# Editing a minibinder against the UPF0147 protein GXO28_07170

Our target was the UPF0147 protein GXO28_07170, from Methanopyri.

Target sequence: MTDYSQIFEQCRQLLDERIIQDDQIPRNVRRAAKKAIEILEDEGQSPGVRASTAISTLEEVVNDQNTPEYARPVLLQVIAALEQVRDEV

Starting binder: SERIQRELRKKARELAKEIGGITEQQVEQAMALLAGLTATGNREYLEKAEELAKKRLSPDLQKIFTALLKLYKKLAAEEQ

In silico complex, binder last:
């Protein structure tokens, strides 16, 4: 089993490097990515709750008309990885 | 692996060209969804892959994703 901490770290890196650090991505999308990272880092919640809450946060922006098309693959990759953690718990 | 990723991307681009009207960024959506789904290495989770593709991808990208999933399963089995 690849443990959830490795998955969460991979997701954090993608969100930070590909979404948050890109000033061309609208602020609401970057804000959702920051919130998702904060949710994933909250060790006071179970991994399943952290994954589920982060997915819900990212779903708010993944199909938003203002989300650049080049940002969607990154958001989808993160959501898909988190779905696996959510479903195992 | 890097080899599997190269083969998958090559296949995705071939299919995108055959279908027409599919951008590189759209191809990346199908590739990214598969990458996320395979992050754990648990191949049993791939049974839910088609359901997620229907939820997340356009119909044309769903066709590409289905072909990528088949190729991934073949290449992953060959590495074991």

Every structure and outcome here came from computation, and none was checked at the bench.

## Helices 2 and 3 and the neighbouring loops

We began with E28→F/K55→R/L57→D on the binder, and predicted binding was far weaker. E28 on helix 2 had rested against target P73, K55 on helix 3 had formed a salt bridge with target E59, and loop residue L57 had grazed target L76. The variant could not be placed reliably, so its new contacts were unknown.

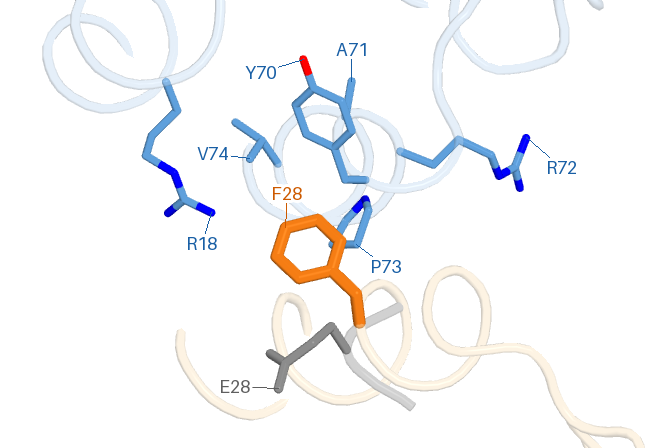
Binder edit E28→F is overlaid on the earlier pose near target Y70, R72 and P73, with the old side chain gray, the new one orange and the target residues blue. Dashes in these pictures mark polar contacts in a single prediction; only those that persist from model to model count as bonds in the text.

Trial 2, again from the starting design, was Q29→R/A32→G/Y45→S, which weakened predicted binding. On helix 2, Q29 had hydrogen-bonded to target R72; arginine lost that bond but still lay against target P73 and L76. Glycine loosened the packing of position 32 against target P73 and Q77. On helix 3, serine gave up the tyrosine's contacts with target E83, Q84 and D87. Any of these losses could have mattered.

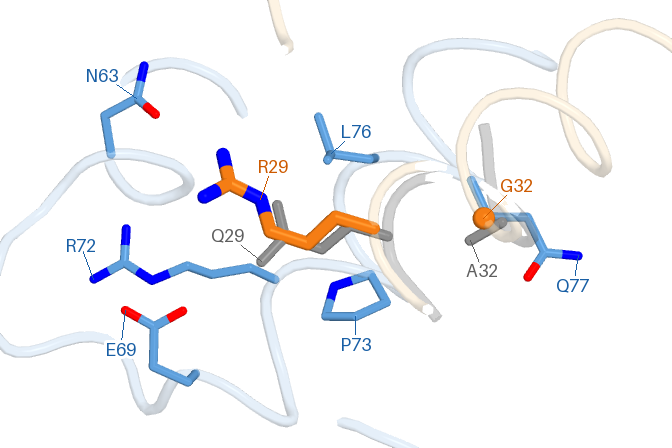
Binder edits Q29→R/A32→G appear with target R72, P73, L76 and Q77.

With Q29→R/K48→R, predicted binding was much weaker. The original residues had bonded to target R72 and D87, respectively, and no dependable arrangement emerged for their replacements. Repulsion between binder R29 and target R72 was one plausible cause.

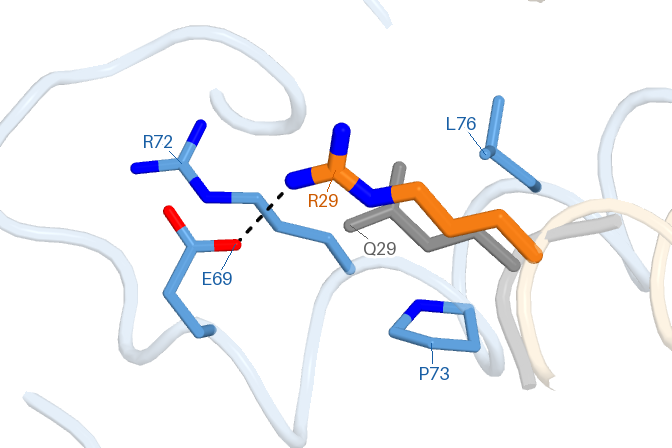
Binder edit Q29→R is shown among target E69, R72, P73 and L76.

Next came Q26→L/L37→M, both on helix 2, and predicted binding fell sharply. Q26 had only brushed target E69, while L37 had packed against target A80 and made a backbone hydrogen bond to target Q84. With the variant's position uncertain, the contacts offered no explanation.

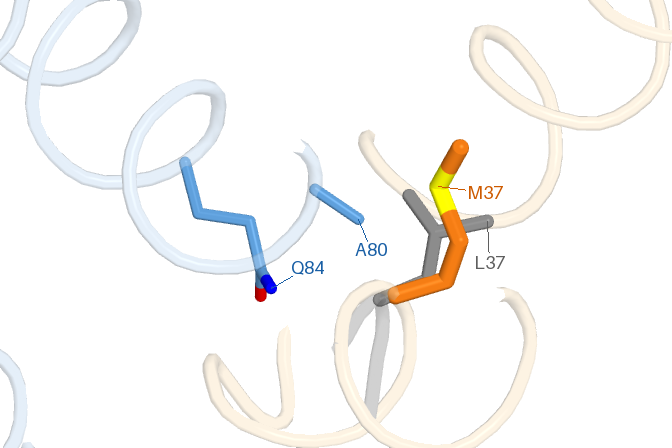
Binder edit L37→M is superimposed on the earlier pose beside target A80 and Q84.

Q29→R/G36→A/L37→V also gave far weaker predicted binding, and no trustworthy pose. Like L37, binder G36 had used its backbone to bond to target Q84. An added methyl group and a branched valine might have disturbed that close approach, though arginine at 29 was equally suspect.

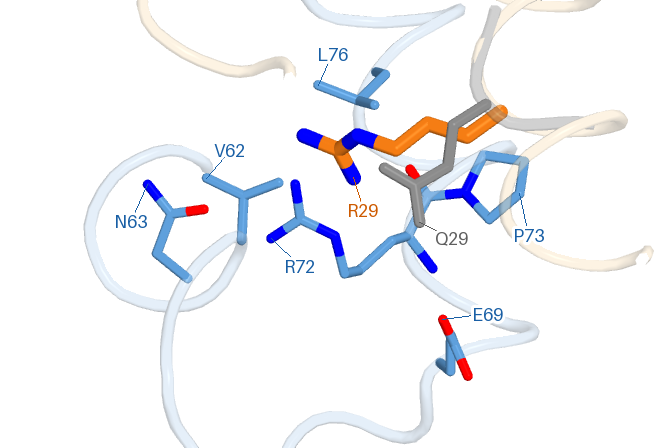
Binder edit Q29→R is laid onto the earlier pose near target E69, R72 and L76.

In trial 6, L33→I/L37→I/R56→M greatly weakened predicted binding. The leucines had faced the hydrophobic patch of target L76 and A80, and R56 on helix 3 had formed salt bridges with target E59 and E83. Isoleucine branches closer to the backbone and methionine has no charge, but without a reliable structure neither change could be blamed.

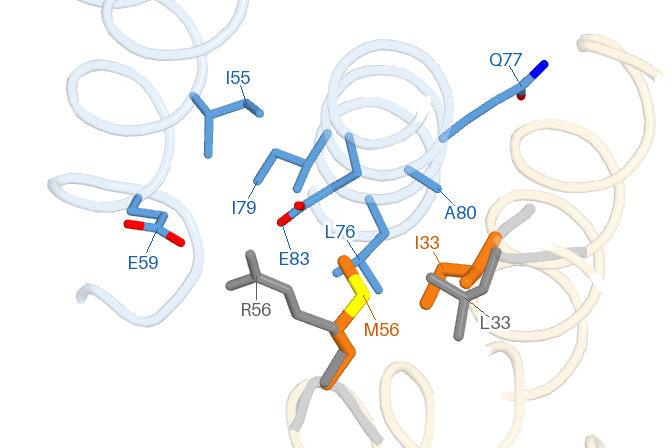
Binder edits L33→I/R56→M are overlaid on the earlier pose with target E59, L76, A80 and E83.

Y45→T/R56→N left predicted binding about the same, so the starting design stayed. Threonine made no lasting contact where tyrosine had met target E83, Q84 and D87. Asparagine still touched target L76 but lost the arginine's salt bridges. Perhaps those polar contacts were worth less than they looked, as often happens where water competes for them.

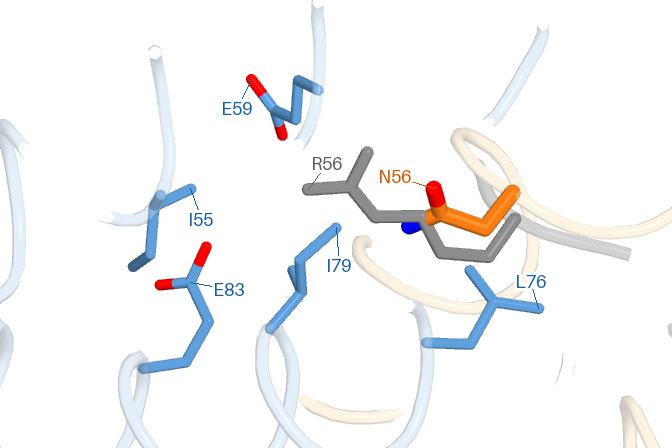
Binder edit R56→N appears beside target E59, L76, I79 and E83.

After Q29→W/T40→S/R56→L, predicted binding was far weaker. Tryptophan spread over target E69, R72, P73 and L76 without the glutamine's hydrogen bond. In the loop, serine kept the bond to target Q84 but lost the threonine's packing against target I7 and Q84, while L56 retained only target L76. Binder Q25, E28 and A32 also lost packing, suggesting that the bulky ring may have displaced helix 2.

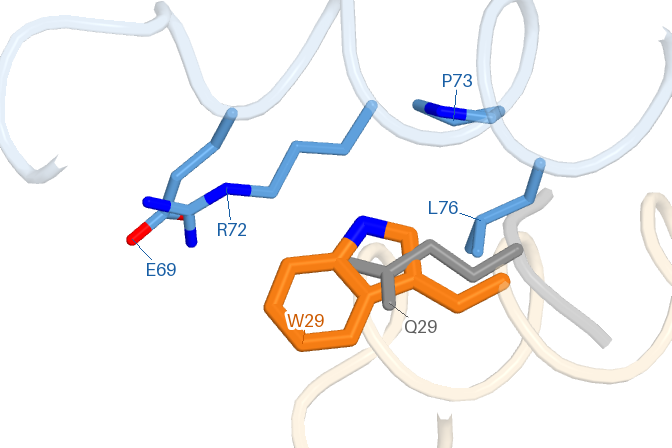
Binder edit Q29→W is shown with target E69, R72, P73 and L76.

Trial 9 combined Q29→R/A39→S/N42→D, and predicted binding dropped steeply. In the loop, A39 had lightly touched target Q10, A81 and Q84, and N42 had skimmed target E88. The variant found no convincing placement. Like charges might have met at either site, binder R29 with target R72 or binder D42 with target E88.

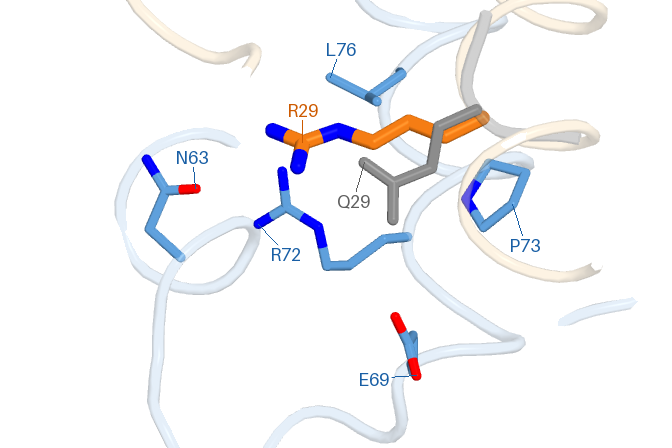
Binder edit Q29→R is superimposed on the earlier pose among target E69, R72, P73 and L76.

N42→H/R56→F made predicted binding much weaker too, and left the pose unresolved. Phenylalanine could not replace the salt bridges to target E59 and E83, but trial 7 had tolerated their loss. The ring's fit, or the histidine near target E88, may have mattered more.

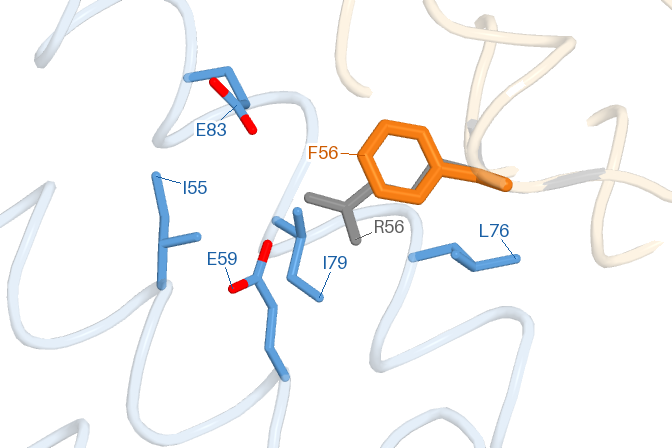
Binder edit R56→F is laid onto the earlier pose near target E59, L76 and I79.

## The surfaces facing target Q84 and R72

For A35→Q/Y45→V, the prediction was far weaker binding. On helix 2, alanine had sat against target Q77, which glutamine hardly touched. Valine kept contact with target Q84 but lost the tyrosine's hydrogen bonds, and binder N42 gained a bond to target E88. Since Y45 had been dispensable in trial 7, these changes did not readily explain so large a drop.

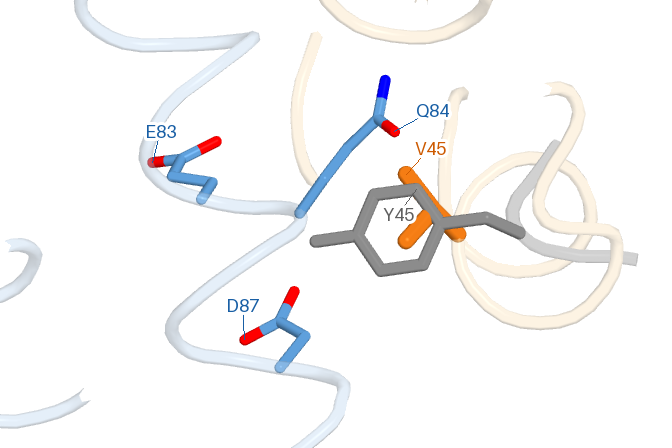
Binder edit Y45→V appears with target E83, Q84 and D87.

Trial 12, Q29→R/Y45→G, weakened predicted binding. Here we could see the arginine's predicament: it gained a salt bridge with target E69, but brought its positive charge close to target R72, the glutamine's former partner. Glycine kept only a faint touch on target Q84, so either edit could have contributed.

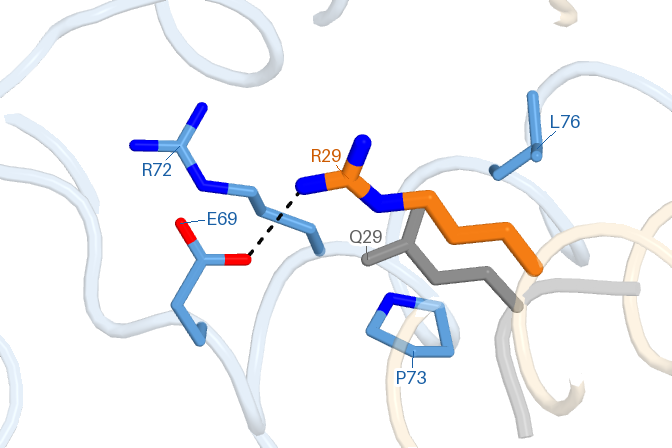
Binder edit Q29→R is shown beside target E69, R72 and L76.

With Q29→D/Y45→L, predicted binding became far weaker. A negative charge might have been expected to suit target R72, yet no reliable complex emerged. Aspartate is shorter than glutamine and less comfortable in a helix, which may have hurt, as may leucine in the tyrosine's place near target Q84.

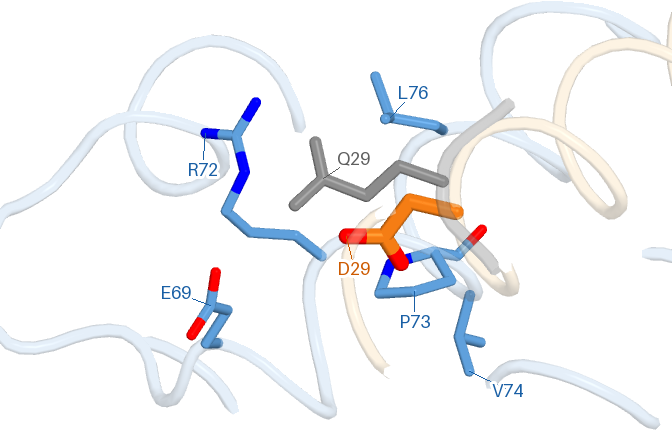
Binder edit Q29→D is overlaid on the earlier pose near target R72, P73 and L76.

Then came K48→Y/L52→I on helix 3. Predicted binding was stronger, and this became the best design so far. K48 had formed a salt bridge with target D87 and L52 had leaned on target E83, yet neither replacement held a consistent contact. The interface did not explain the gain; an effect on the binder's own packing was one possibility.

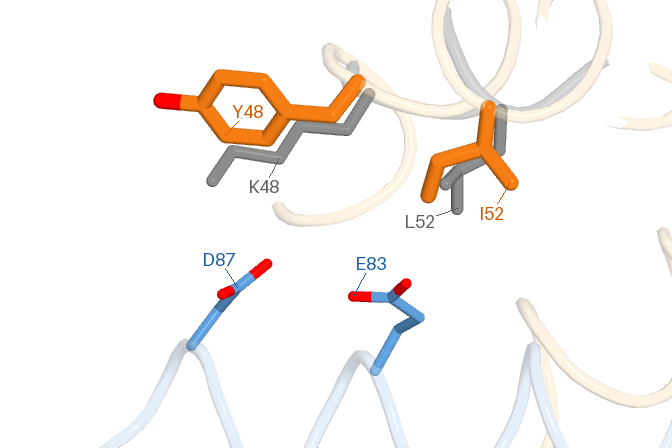
Binder edits K48→Y/L52→I appear with target E83 and D87.

Added to that design, Q29→E/A32→G strengthened predicted binding, and both edits were carried forward. By then Q29 lay only against target P73 and L76. Glutamate kept that packing and reached target R72 with a salt bridge, while glycine reduced contact with target P73 and Q77. Pairing opposite charges at glutamine's length seemed the likelier benefit, although neither edit was tried alone.

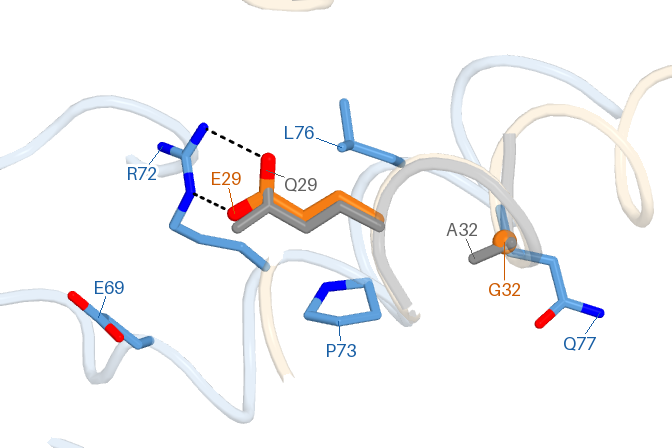
Binder edits Q29→E/A32→G are shown among target R72, P73, L76 and Q77.

## Around target E59, L76 and Q77

E29→R/R56→Y gave weaker predicted binding than the best design so far and was dropped. Arginine at 29 again paired with target E69, but put a like charge beside target R72 where the salt bridge had been. At 56, tyrosine exchanged the salt bridges to target E59 and E83 for a hydrogen bond to E59, and lay against target E59, L76 and I79. The charge reversal was the likelier culprit, since every variant carrying R29 had lost ground.

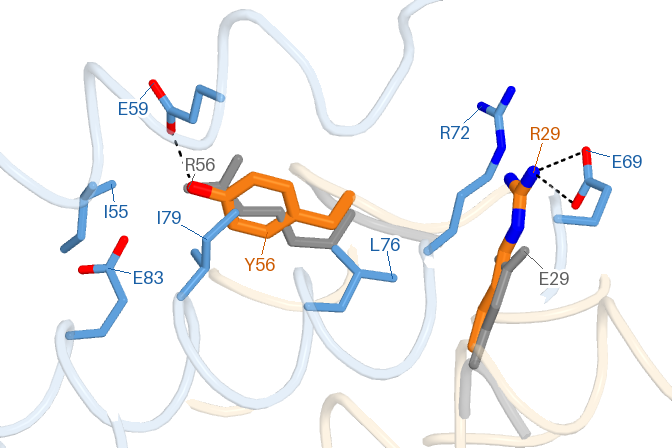
Binder edits E29→R/R56→Y appear with target E59, E69, R72, L76 and I79.

With A35→R/Y45→F/R56→Y, predicted binding grew stronger, and the edits were kept. Arginine added a hydrogen bond to target Q77, which alanine had merely rested against. Phenylalanine met target E83 and Q84, where tyrosine had by then touched only Q84. Y56 made the same contacts as in the previous trial, its ring on hydrophobic side chains and its polar end suited to target E59. Each change made chemical sense, but none could take the credit alone.

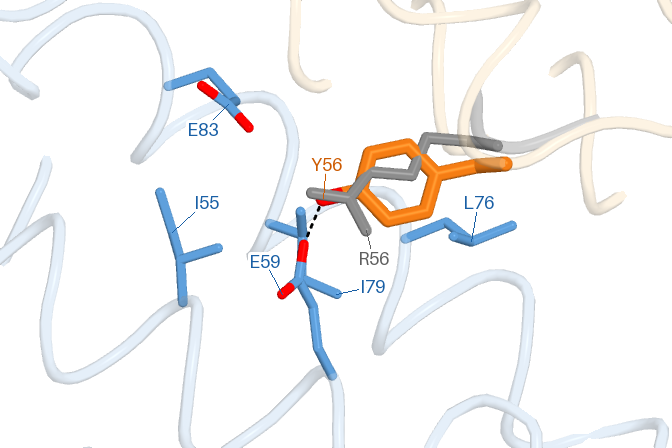
Binder edit R56→Y is shown beside target E59, L76, I79 and E83.

## The whole interface

That was the best design overall. It carried Q29→E/A32→G/A35→R/Y45→F/K48→Y/L52→I/R56→Y, and its predicted binding was far stronger than at the start, with a confidently modelled interface.

Final binder: SERIQRELRKKARELAKEIGGITEQQVEEAMGLLRGLTATGNREFLEYAEEIAKKYLSPDLQKIFTALLKLYKKLAAEEQ

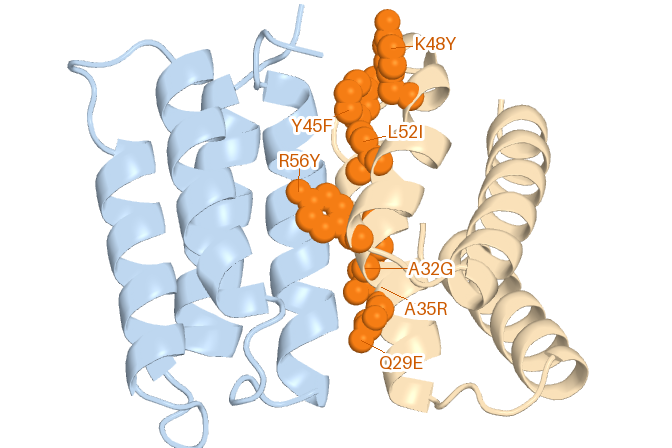
The final complex shows the target in pale blue and the binder in pale orange, with side chains that differ from the start as orange spheres.

So what did this target want? The predictions favored binder helix 2 lying along the target from E69 to Q84. At binder position 29 they favored glutamate, long enough to cover target P73 and L76 and pair with R72. At 35 the preferred design had an arginine donating a hydrogen bond to target Q77. On helix 3 it had aromatic rings: F45 against target E83 and Q84, and Y56 across target L76 and I79 with a hydrogen bond to E59. Binder G32, Y48 and I52 came with gains, but their roles were unclear.

Unchanged binder residues carried the rest: Q25 and E28 along target E69, Y70 and P73, the leucines at 33 and 37 around target A80, and G36 and T40 bonding to target Q84. Every variant that altered position 28, 33, 36, 37 or 40 was predicted to bind far more weakly.

The predictions also disfavored variants with arginine, aspartate or tryptophan at binder position 29, and those with nonpolar methionine, leucine or phenylalanine at 56. Because edits always came in groups, each of these preferences remained an inference.